# An antibody Fv against an Acinetobacter TusA protein

Our target was a sulfurtransferase of the TusA family from Acinetobacter. The site lay mostly on its beta strands, where hydrophobic side chains sat among charged and polar ones.

The target sequence: MENMDLGRINLQGLRCPIPILRIKRMLKNNSDLKNLEVITDHLDVVKDIYLFCQKNEYGCVDQRINDTEFLIVIKI

The starting Fv: VH: QVQLVQSGAEVKKPGASVKVSCKAFGYTFNKYRIHWVRQAPGQGLEWVGWIDTGSGRTNYAQKFQGRVTMTRDTSISTAYMELSRLRSDDTAVYYCARISFTRGLSVIWGQGTMVTVSS VL: DIQMTQSPSSVSASVGDRVTIACRASESISIFFNWYQQRPGKAPQLLIYAANILASGVPSRFSGSGSGTDFTLTINSLQPEDFATYYCQQNKDDSWTFGGGTKLEIK

Computed backbone of the complex, before any changes:
Amino acid sequence: MENMDLGRINLQGLRCPIPILRIKRMLKNNSDLKNLEVITDHLDVVKDIYLFCQKNEYGCVDQRINDTEFLIVIKI
Amino acid sequence: QVQLVQSGAEVKKPGASVKVSCKAFGYTFNKYRIHWVRQAPGQGLEWVGWIDTGSGRTNYAQKFQGRVTMTRDTSISTAYMELSRLRSDDTAVYYCARISFTRGLSVIWGQGTMVTVSS
Amino acid sequence: DIQMTQSPSSVSASVGDRVTIACRASESISIFFNWYQQRPGKAPQLLIYAANILASGVPSRFSGSGSGTDFTLTINSLQPEDFATYYCQQNKDDSWTFGGGTKLEIK
């Protein structure tokens, strides 16, 4: 069974403000998500995601895949 | 298929060094860190460190700092872990591992390399 | 370094039982926390990440909970393939630390 409350969005190559707008759209269009995985390769985007999570009281953790790429888990 | 294939078993004397290899198949090698984890017979898992295969940067667990060196050769998609000044409590299976997130988070492991240190 | 303390070190249980395994971190690690399963003679496999998200292909009888310092793994209705050793792991601060393991044995 696929986990229907887990979403994923690949935001590599994108810069602010586009990643946050895409995340907001994803959450609006998928109101039943409990977890959103985000892939990004820019520290500015990681910082913006943490600020977004803080403002919305979402849990937020990251894990590096390498020196430049991150997997972020947003707990909604 | 994504796969990590490790070098064969090693038998070493105390004071020697060992270099274990981990060859990657089926993915872009320089995009993913390689972690090294060891397990002594009948014991738990112990993280040794990682190497960033693109940049060559490393991060070692404090216990191994000064004795471990991790390197890679991107032209043959191979990571290496060298442990020096071996002692009997270094006897373990050494695994390489890579994080994957194609379908959620997962970890891909090599088959393990037994290193035996005996006098 | 962050220390991870697992309890119990071993559990005897029967097929169909419910089992809970605990793990405690020496400092708060938020949800930078994973569970692994290791069957005899095999490499470990990721079971749960971010405290409670099931890895791909993991049956729903497995669940994780906790945040901060105290975490649990629960296995409902044990199956024969669940008899293995379970390790917790922290992945905060770009490093890993494993717990000592819990061996789950058939009674």

All structures and outcomes here came from computation, and no affinity was measured. I will mark the antibody's heavy and light chains with H: and L:, numbering each sequentially; residues without a prefix belong to the target.

In the starting model, the heavy chain covered the stretch from Gln63 to Leu71 and reached across to Arg8, while the light chain met Asn35, Glu37, Val61 and Lys75. Each candidate carried one substitution and was compared with the working design, meaning the best up to that point.

## H: leucine 105 to aspartate

H:Leu105, in CDR-H3, rested against Leu71. In summary, the prediction for aspartate was a setback. The model could not place this candidate reliably, probably because a charged carboxylate made a poor partner for a hydrophobic side chain.

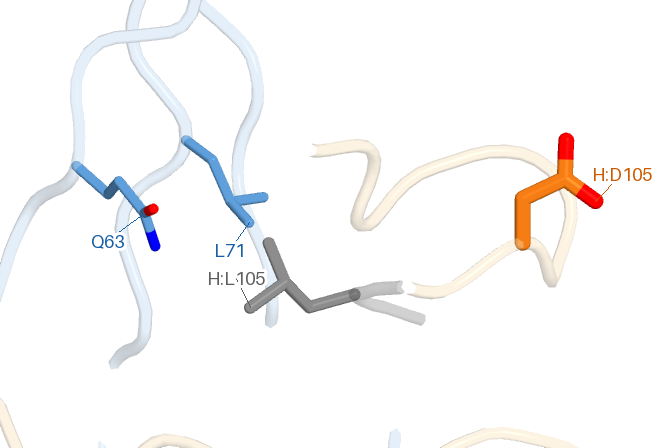
H: leucine 105 to aspartate, overlaid on the working design's pose near Gln63 and Leu71, with the old side chain gray, the new one orange and target residues blue. Only one of the repeated predictions is pictured each time, with dashes for its possible hydrogen bonds; the description keeps to bonds found in a majority of the models.

## L: tryptophan 96 to arginine

L:Trp96, in CDR-L3, had no consistent contact with the target. Arginine, we should note, weakened predicted affinity and left the docking uncertain. Target contacts did not explain this, though the tryptophan may have supported the neighboring antibody loops.

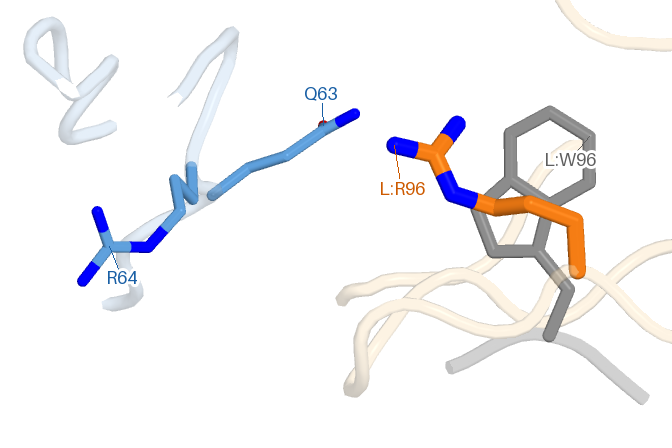
L: tryptophan 96 to arginine, with Gln63 and Arg64.

## H: arginine 33 to tyrosine

H:Arg33, in CDR-H1, lay along Arg64, Ile65 and Asn66, close to the like charge of Arg64. It made a backbone-to-backbone hydrogen bond with Ile65 and a salt bridge with Asp67. The computed binding call for tyrosine was a loss. No dependable complex emerged, suggesting that the salt bridge was worth more than any relief from repulsion.

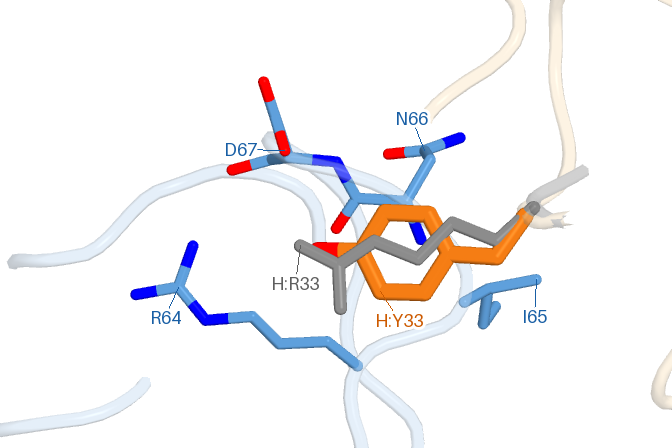
H: arginine 33 to tyrosine, overlaid on the working design's pose beside Arg64 through Asp67.

## H: arginine 33 to histidine

Histidine next replaced the same arginine, the partner of Asp67. This substitution was expected to weaken binding. Its placement was unresolved, but histidine, shorter and mostly uncharged, seemed unlikely to maintain the salt bridge.

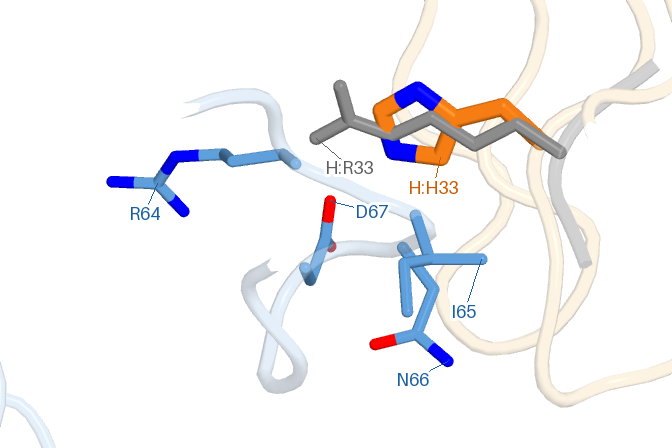
H: arginine 33 to histidine, overlaid on the working design's pose beside Arg64 through Asp67.

## H: aspartate 52 to arginine

H:Asp52, in CDR-H2, touched Asn66 and Asp67 and hydrogen-bonded to the Asp67 backbone, with the two negative charges close together. The prediction for arginine amounted to a setback. The complex became uncertain, so the apparent charge match could not be confirmed. Perhaps this spot depended on aspartate's particular shape and hydrogen bonding.

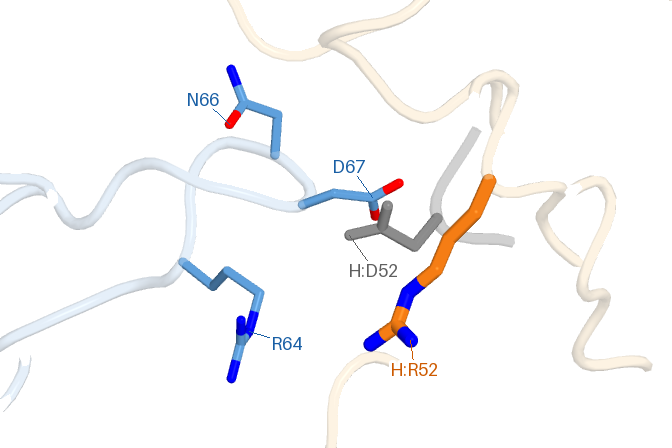
H: aspartate 52 to arginine, with Arg64, Asn66 and Asp67.

## H: arginine 57 to tyrosine

H:Arg57, also in CDR-H2, leaned against Asp67 and formed a salt bridge with it. The note on tyrosine was weaker predicted affinity. There was no trustworthy arrangement to inspect, but removing a positive charge beside Asp67 was the likely cost.

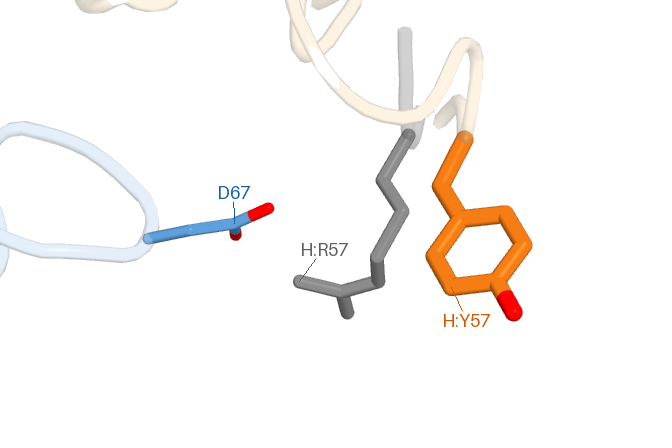
H: arginine 57 to tyrosine, with Asp67.

## H: lysine 31 to isoleucine

H:Lys31, in CDR-H1, paired its charge with Glu69 and hydrogen-bonded to Asn66 through its backbone. For isoleucine, the modelled binding call was a loss. The antibody found no clear position, plausibly because isoleucine could supply the backbone group but not the salt bridge.

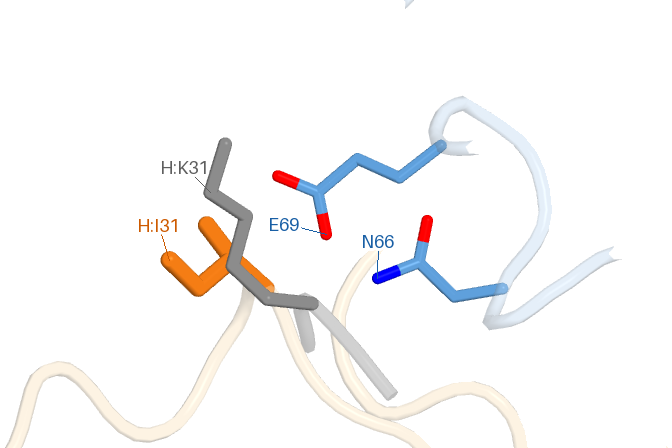
H: lysine 31 to isoleucine, with Asn66 and Glu69.

## L: isoleucine 53 to tyrosine

L:Ile53, in CDR-L2, sat against Asn35. Tyrosine was expected to make binding weaker. Its contacts could not be assigned with confidence, so crowding by the larger ring remained only a guess.

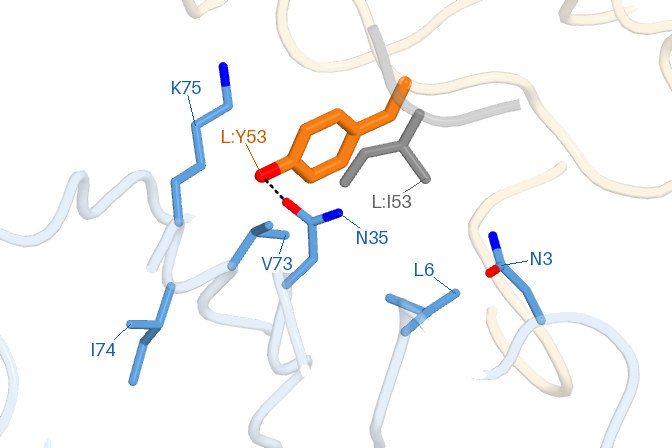
L: isoleucine 53 to tyrosine, with target residues including Leu6, Asn35, Val73 and Lys75.

## H: tyrosine 32 to leucine

H:Tyr32, in CDR-H1, lay against Ile65. In sum, leucine was predicted to be a roughly neutral change, and the working design kept its tyrosine. H:Leu32 only grazed Asn66, and neighboring H:Arg33 lost its packing with Arg64. The contacts given up apparently contributed little.

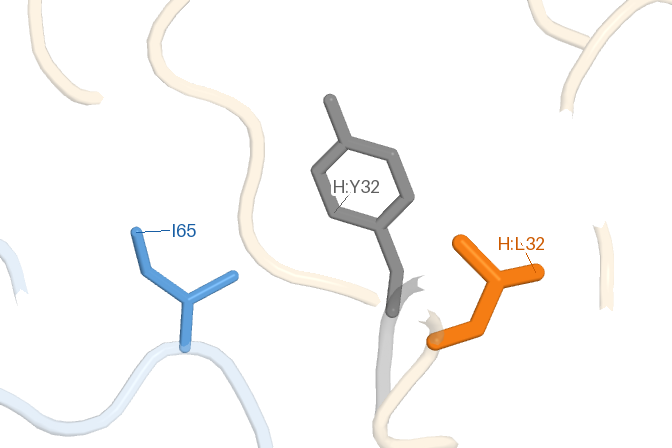
H: tyrosine 32 to leucine, with Ile65.

## H: arginine 33 to tryptophan

This candidate put tryptophan where H:Arg33 ran along Arg64 to Asn66 and bridged to Asp67. Predicted affinity, we can note, went down. The model settled on no reliable complex. As with tyrosine and histidine, a ring probably could not stand in for the charge.

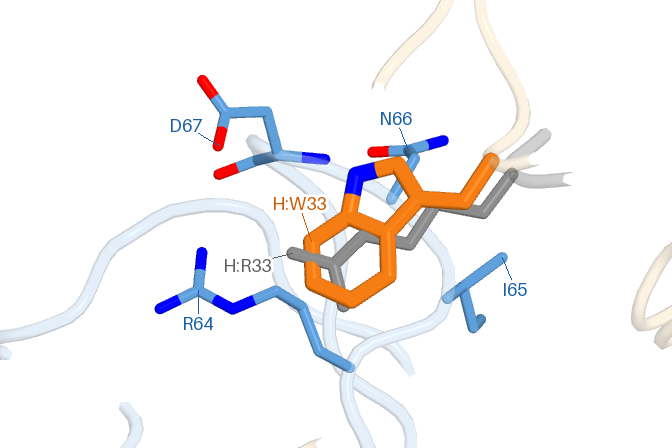
H: arginine 33 to tryptophan, with Arg64, Ile65, Asn66 and Asp67.

## H: phenylalanine 101 to valine

H:Phe101, in CDR-H3, touched Arg8, Ile39, Ile65 and Leu71, and its backbone hydrogen-bonded to Arg8. The computed binding call for valine was a large gain, and this candidate became the working design.

H:Val101 kept the hydrogen bond and the contacts with Ile65 and Leu71, while giving up the packing against Arg8 and Ile39. Elsewhere, the H:Gly104 backbone gained a hydrogen bond to Arg8, L:Ala50 met Val73, and L:Asn91 hydrogen-bonded to Gln63. My reading is that the smaller hydrophobic side chain let both chains settle more closely onto the strands.

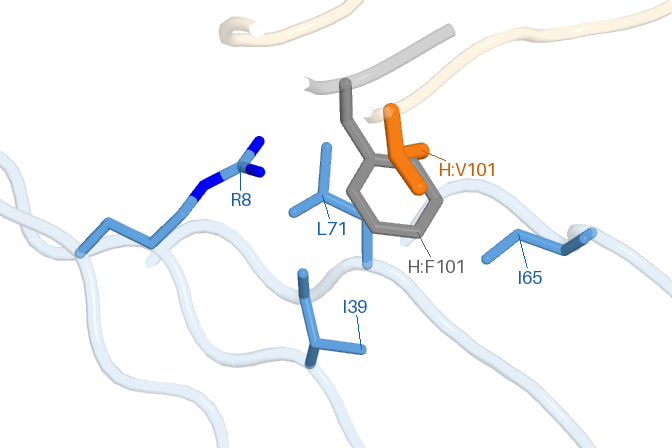
H: phenylalanine 101 to valine, with Arg8, Ile39, Ile65 and Leu71.

## H: aspartate 52 to asparagine

Asparagine offered nearly the shape of H:Asp52, without the charge, at its contact with Asn66 and Asp67. It was expected to weaken binding greatly. The docking became unreliable, which size alone could not explain. The carboxylate may have been the better hydrogen-bond acceptor, or may have helped to position H:Arg33 and H:Arg57.

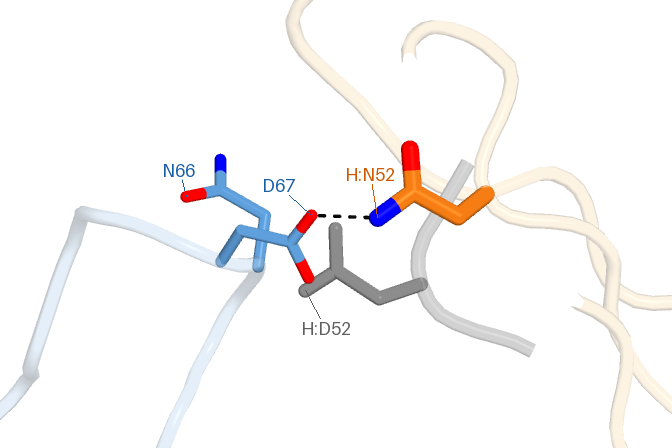
H: aspartate 52 to asparagine, with Asn66 and Asp67.

## L: aspartate 94 to tryptophan

L:Asp94, in CDR-L3, made only glancing contact with Arg64. The summary for tryptophan was a large predicted setback. No convincing placement was found. So faint a contact hardly accounted for this, although added bulk and lost negative charge near Arg64 could both have mattered.

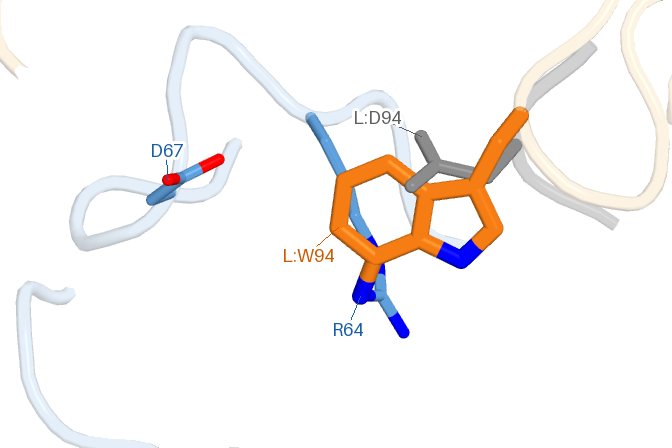
L: aspartate 94 to tryptophan, with Arg64 and Asp67.

## H: glycine 104 to serine

H:Gly104, in CDR-H3, hydrogen-bonded to Arg8 through its backbone. Serine, we should note, improved predicted affinity, and it joined H:Val101 in the working design.

H:Ser104 itself only brushed Arg8, and the backbone hydrogen bond passed to H:Arg103. In the light chain, L:Asn34 gained a hydrogen bond to Gln63 and L:Asp94 formed a salt bridge with Arg64. The benefit thus looked indirect: serine, less flexible than glycine, may have favored a loop shape that seated the whole Fv better.

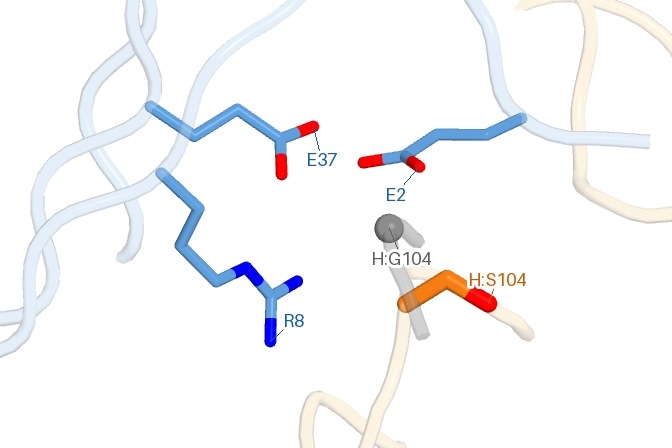
H: glycine 104 to serine, with Glu2, Arg8 and Glu37.

## H: aspartate 52 to histidine

Here histidine replaced H:Asp52, the hydrogen-bond partner of the Asp67 backbone. The predicted binding call was a large loss, with no well-defined complex. Taken with arginine and asparagine, this suggested that the position needed a small carboxylate despite the like charge nearby.

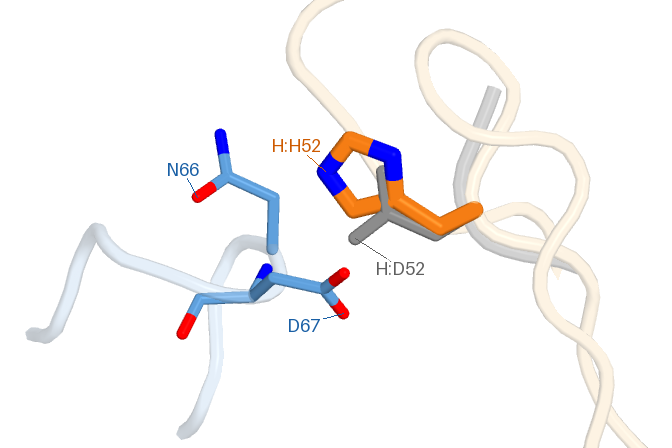
H: aspartate 52 to histidine, overlaid on the working design's pose beside Asn66 and Asp67.

## L: phenylalanine 32 to leucine

L:Phe32, in CDR-L1, pressed against Val61. Leucine was expected to leave binding far weaker. L:Leu32 still reached Val61, but Gln63 lost its packing with H:Leu105 and its hydrogen bond with L:Asn34, while L:Asn91 let go of the Asp62 backbone. The ring probably acted as a brace that kept these groups aligned.

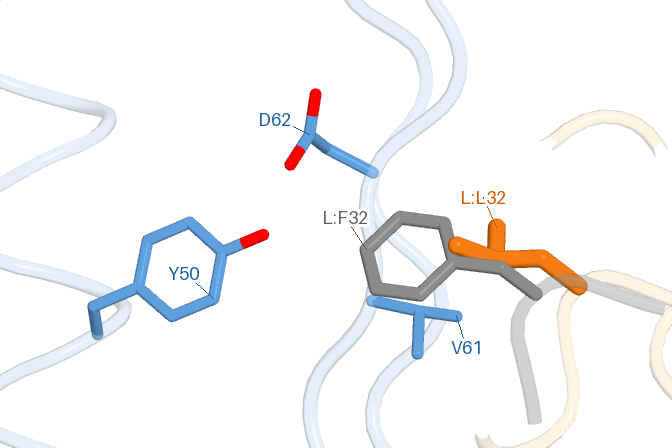
L: phenylalanine 32 to leucine, with Tyr50, Val61 and Asp62.

## L: isoleucine 31 to aspartate

L:Ile31, in CDR-L1, touched Val61 and Lys75. In summary, aspartate was a large predicted improvement, and it was carried into the working design. L:Asp31 kept both contacts and added a salt bridge with Lys75. The likely reason was that it answered the lysine's charge, which isoleucine could not do, without sacrificing the packing.

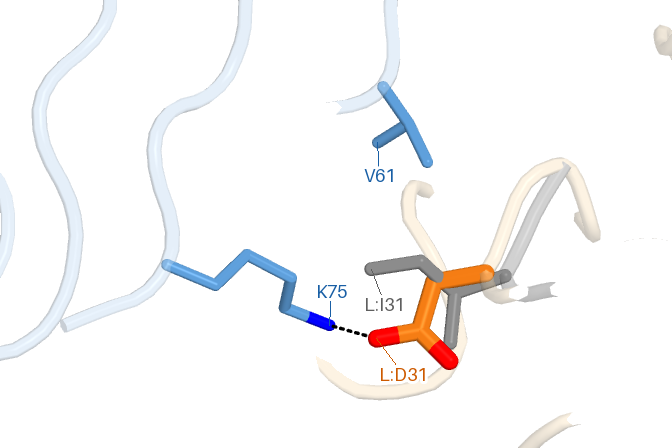
L: isoleucine 31 to aspartate, with Val61 and Lys75.

## H: arginine 33 to phenylalanine

H:Arg33 still lay along Arg64 to Asn66 and paired with Asp67. The note on phenylalanine was lower predicted affinity, so arginine stayed.

H:Phe33 preserved the packing and the backbone hydrogen bond with Ile65, but the salt bridge disappeared. H:Asp52 also lost its packing against Asn66 and Asp67, L:Asn34 lost its bond to Gln63, and L:Asp94 came near the like charge of Asp62. New contacts of H:Ile99 with Gln63 and L:Ile53 with Leu6 evidently did not compensate. This supported the inference that position H:33 needed its positive charge.

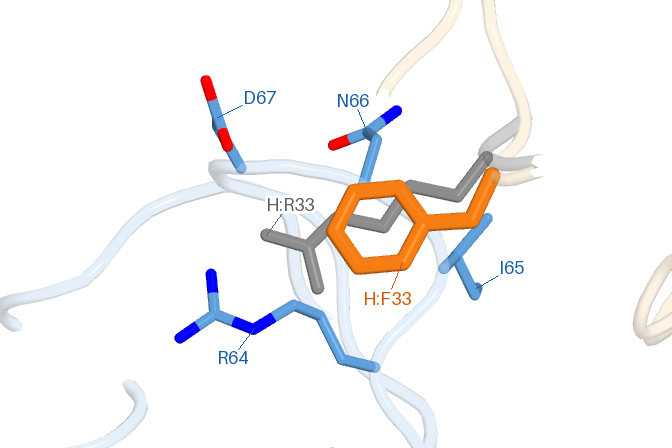
H: arginine 33 to phenylalanine, with Arg64, Ile65, Asn66 and Asp67.

## The final design and the target's preferences

The best design combined H: phenylalanine 101 to valine, H: glycine 104 to serine and L: isoleucine 31 to aspartate. Its predicted binding ranked far above that of the start, and its interface was modelled with confidence.

The final Fv: VH: QVQLVQSGAEVKKPGASVKVSCKAFGYTFNKYRIHWVRQAPGQGLEWVGWIDTGSGRTNYAQKFQGRVTMTRDTSISTAYMELSRLRSDDTAVYYCARISVTRSLSVIWGQGTMVTVSS VL: DIQMTQSPSSVSASVGDRVTIACRASESISDFFNWYQQRPGKAPQLLIYAANILASGVPSRFSGSGSGTDFTLTINSLQPEDFATYYCQQNKDDSWTFGGGTKLEIK

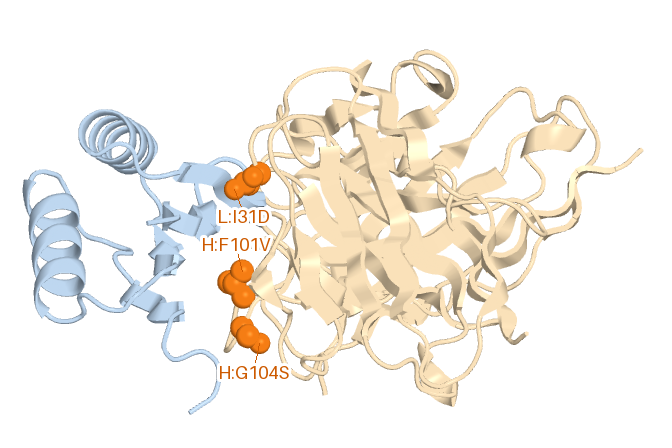
The whole final complex, with the target pale blue, the binder pale orange and the side chains that differ from the start as orange spheres.

So what did this target want? Around Asp67 and Glu69, the predictions favored positive side chains at H:Lys31, H:Arg33 and H:Arg57, together with H:Asp52 against the target's backbone. On the light chain they favored acids, with L:Asp31 facing Lys75 and L:Asp94 facing Arg64.

Over the strands, they favored a compact hydrophobic residue at H:101 against Ile65 and Leu71, serine over glycine at H:104, leucine over aspartate at H:105, and an aromatic ring at L:32 against Val61. Hydrogen bonds from H:Ser55, L:Asn34, L:Tyr49, L:Asn52 and L:Asn91 rounded out the modelled interface, though no candidate tested those positions.

The predictions argued against trading salt bridges for rings or hydrophobic groups, against large aromatics at H:101, L:53 or L:94, and against arginine in place of L:Trp96. They also argued against replacing H:Asp52 simply because it sat beside another acid.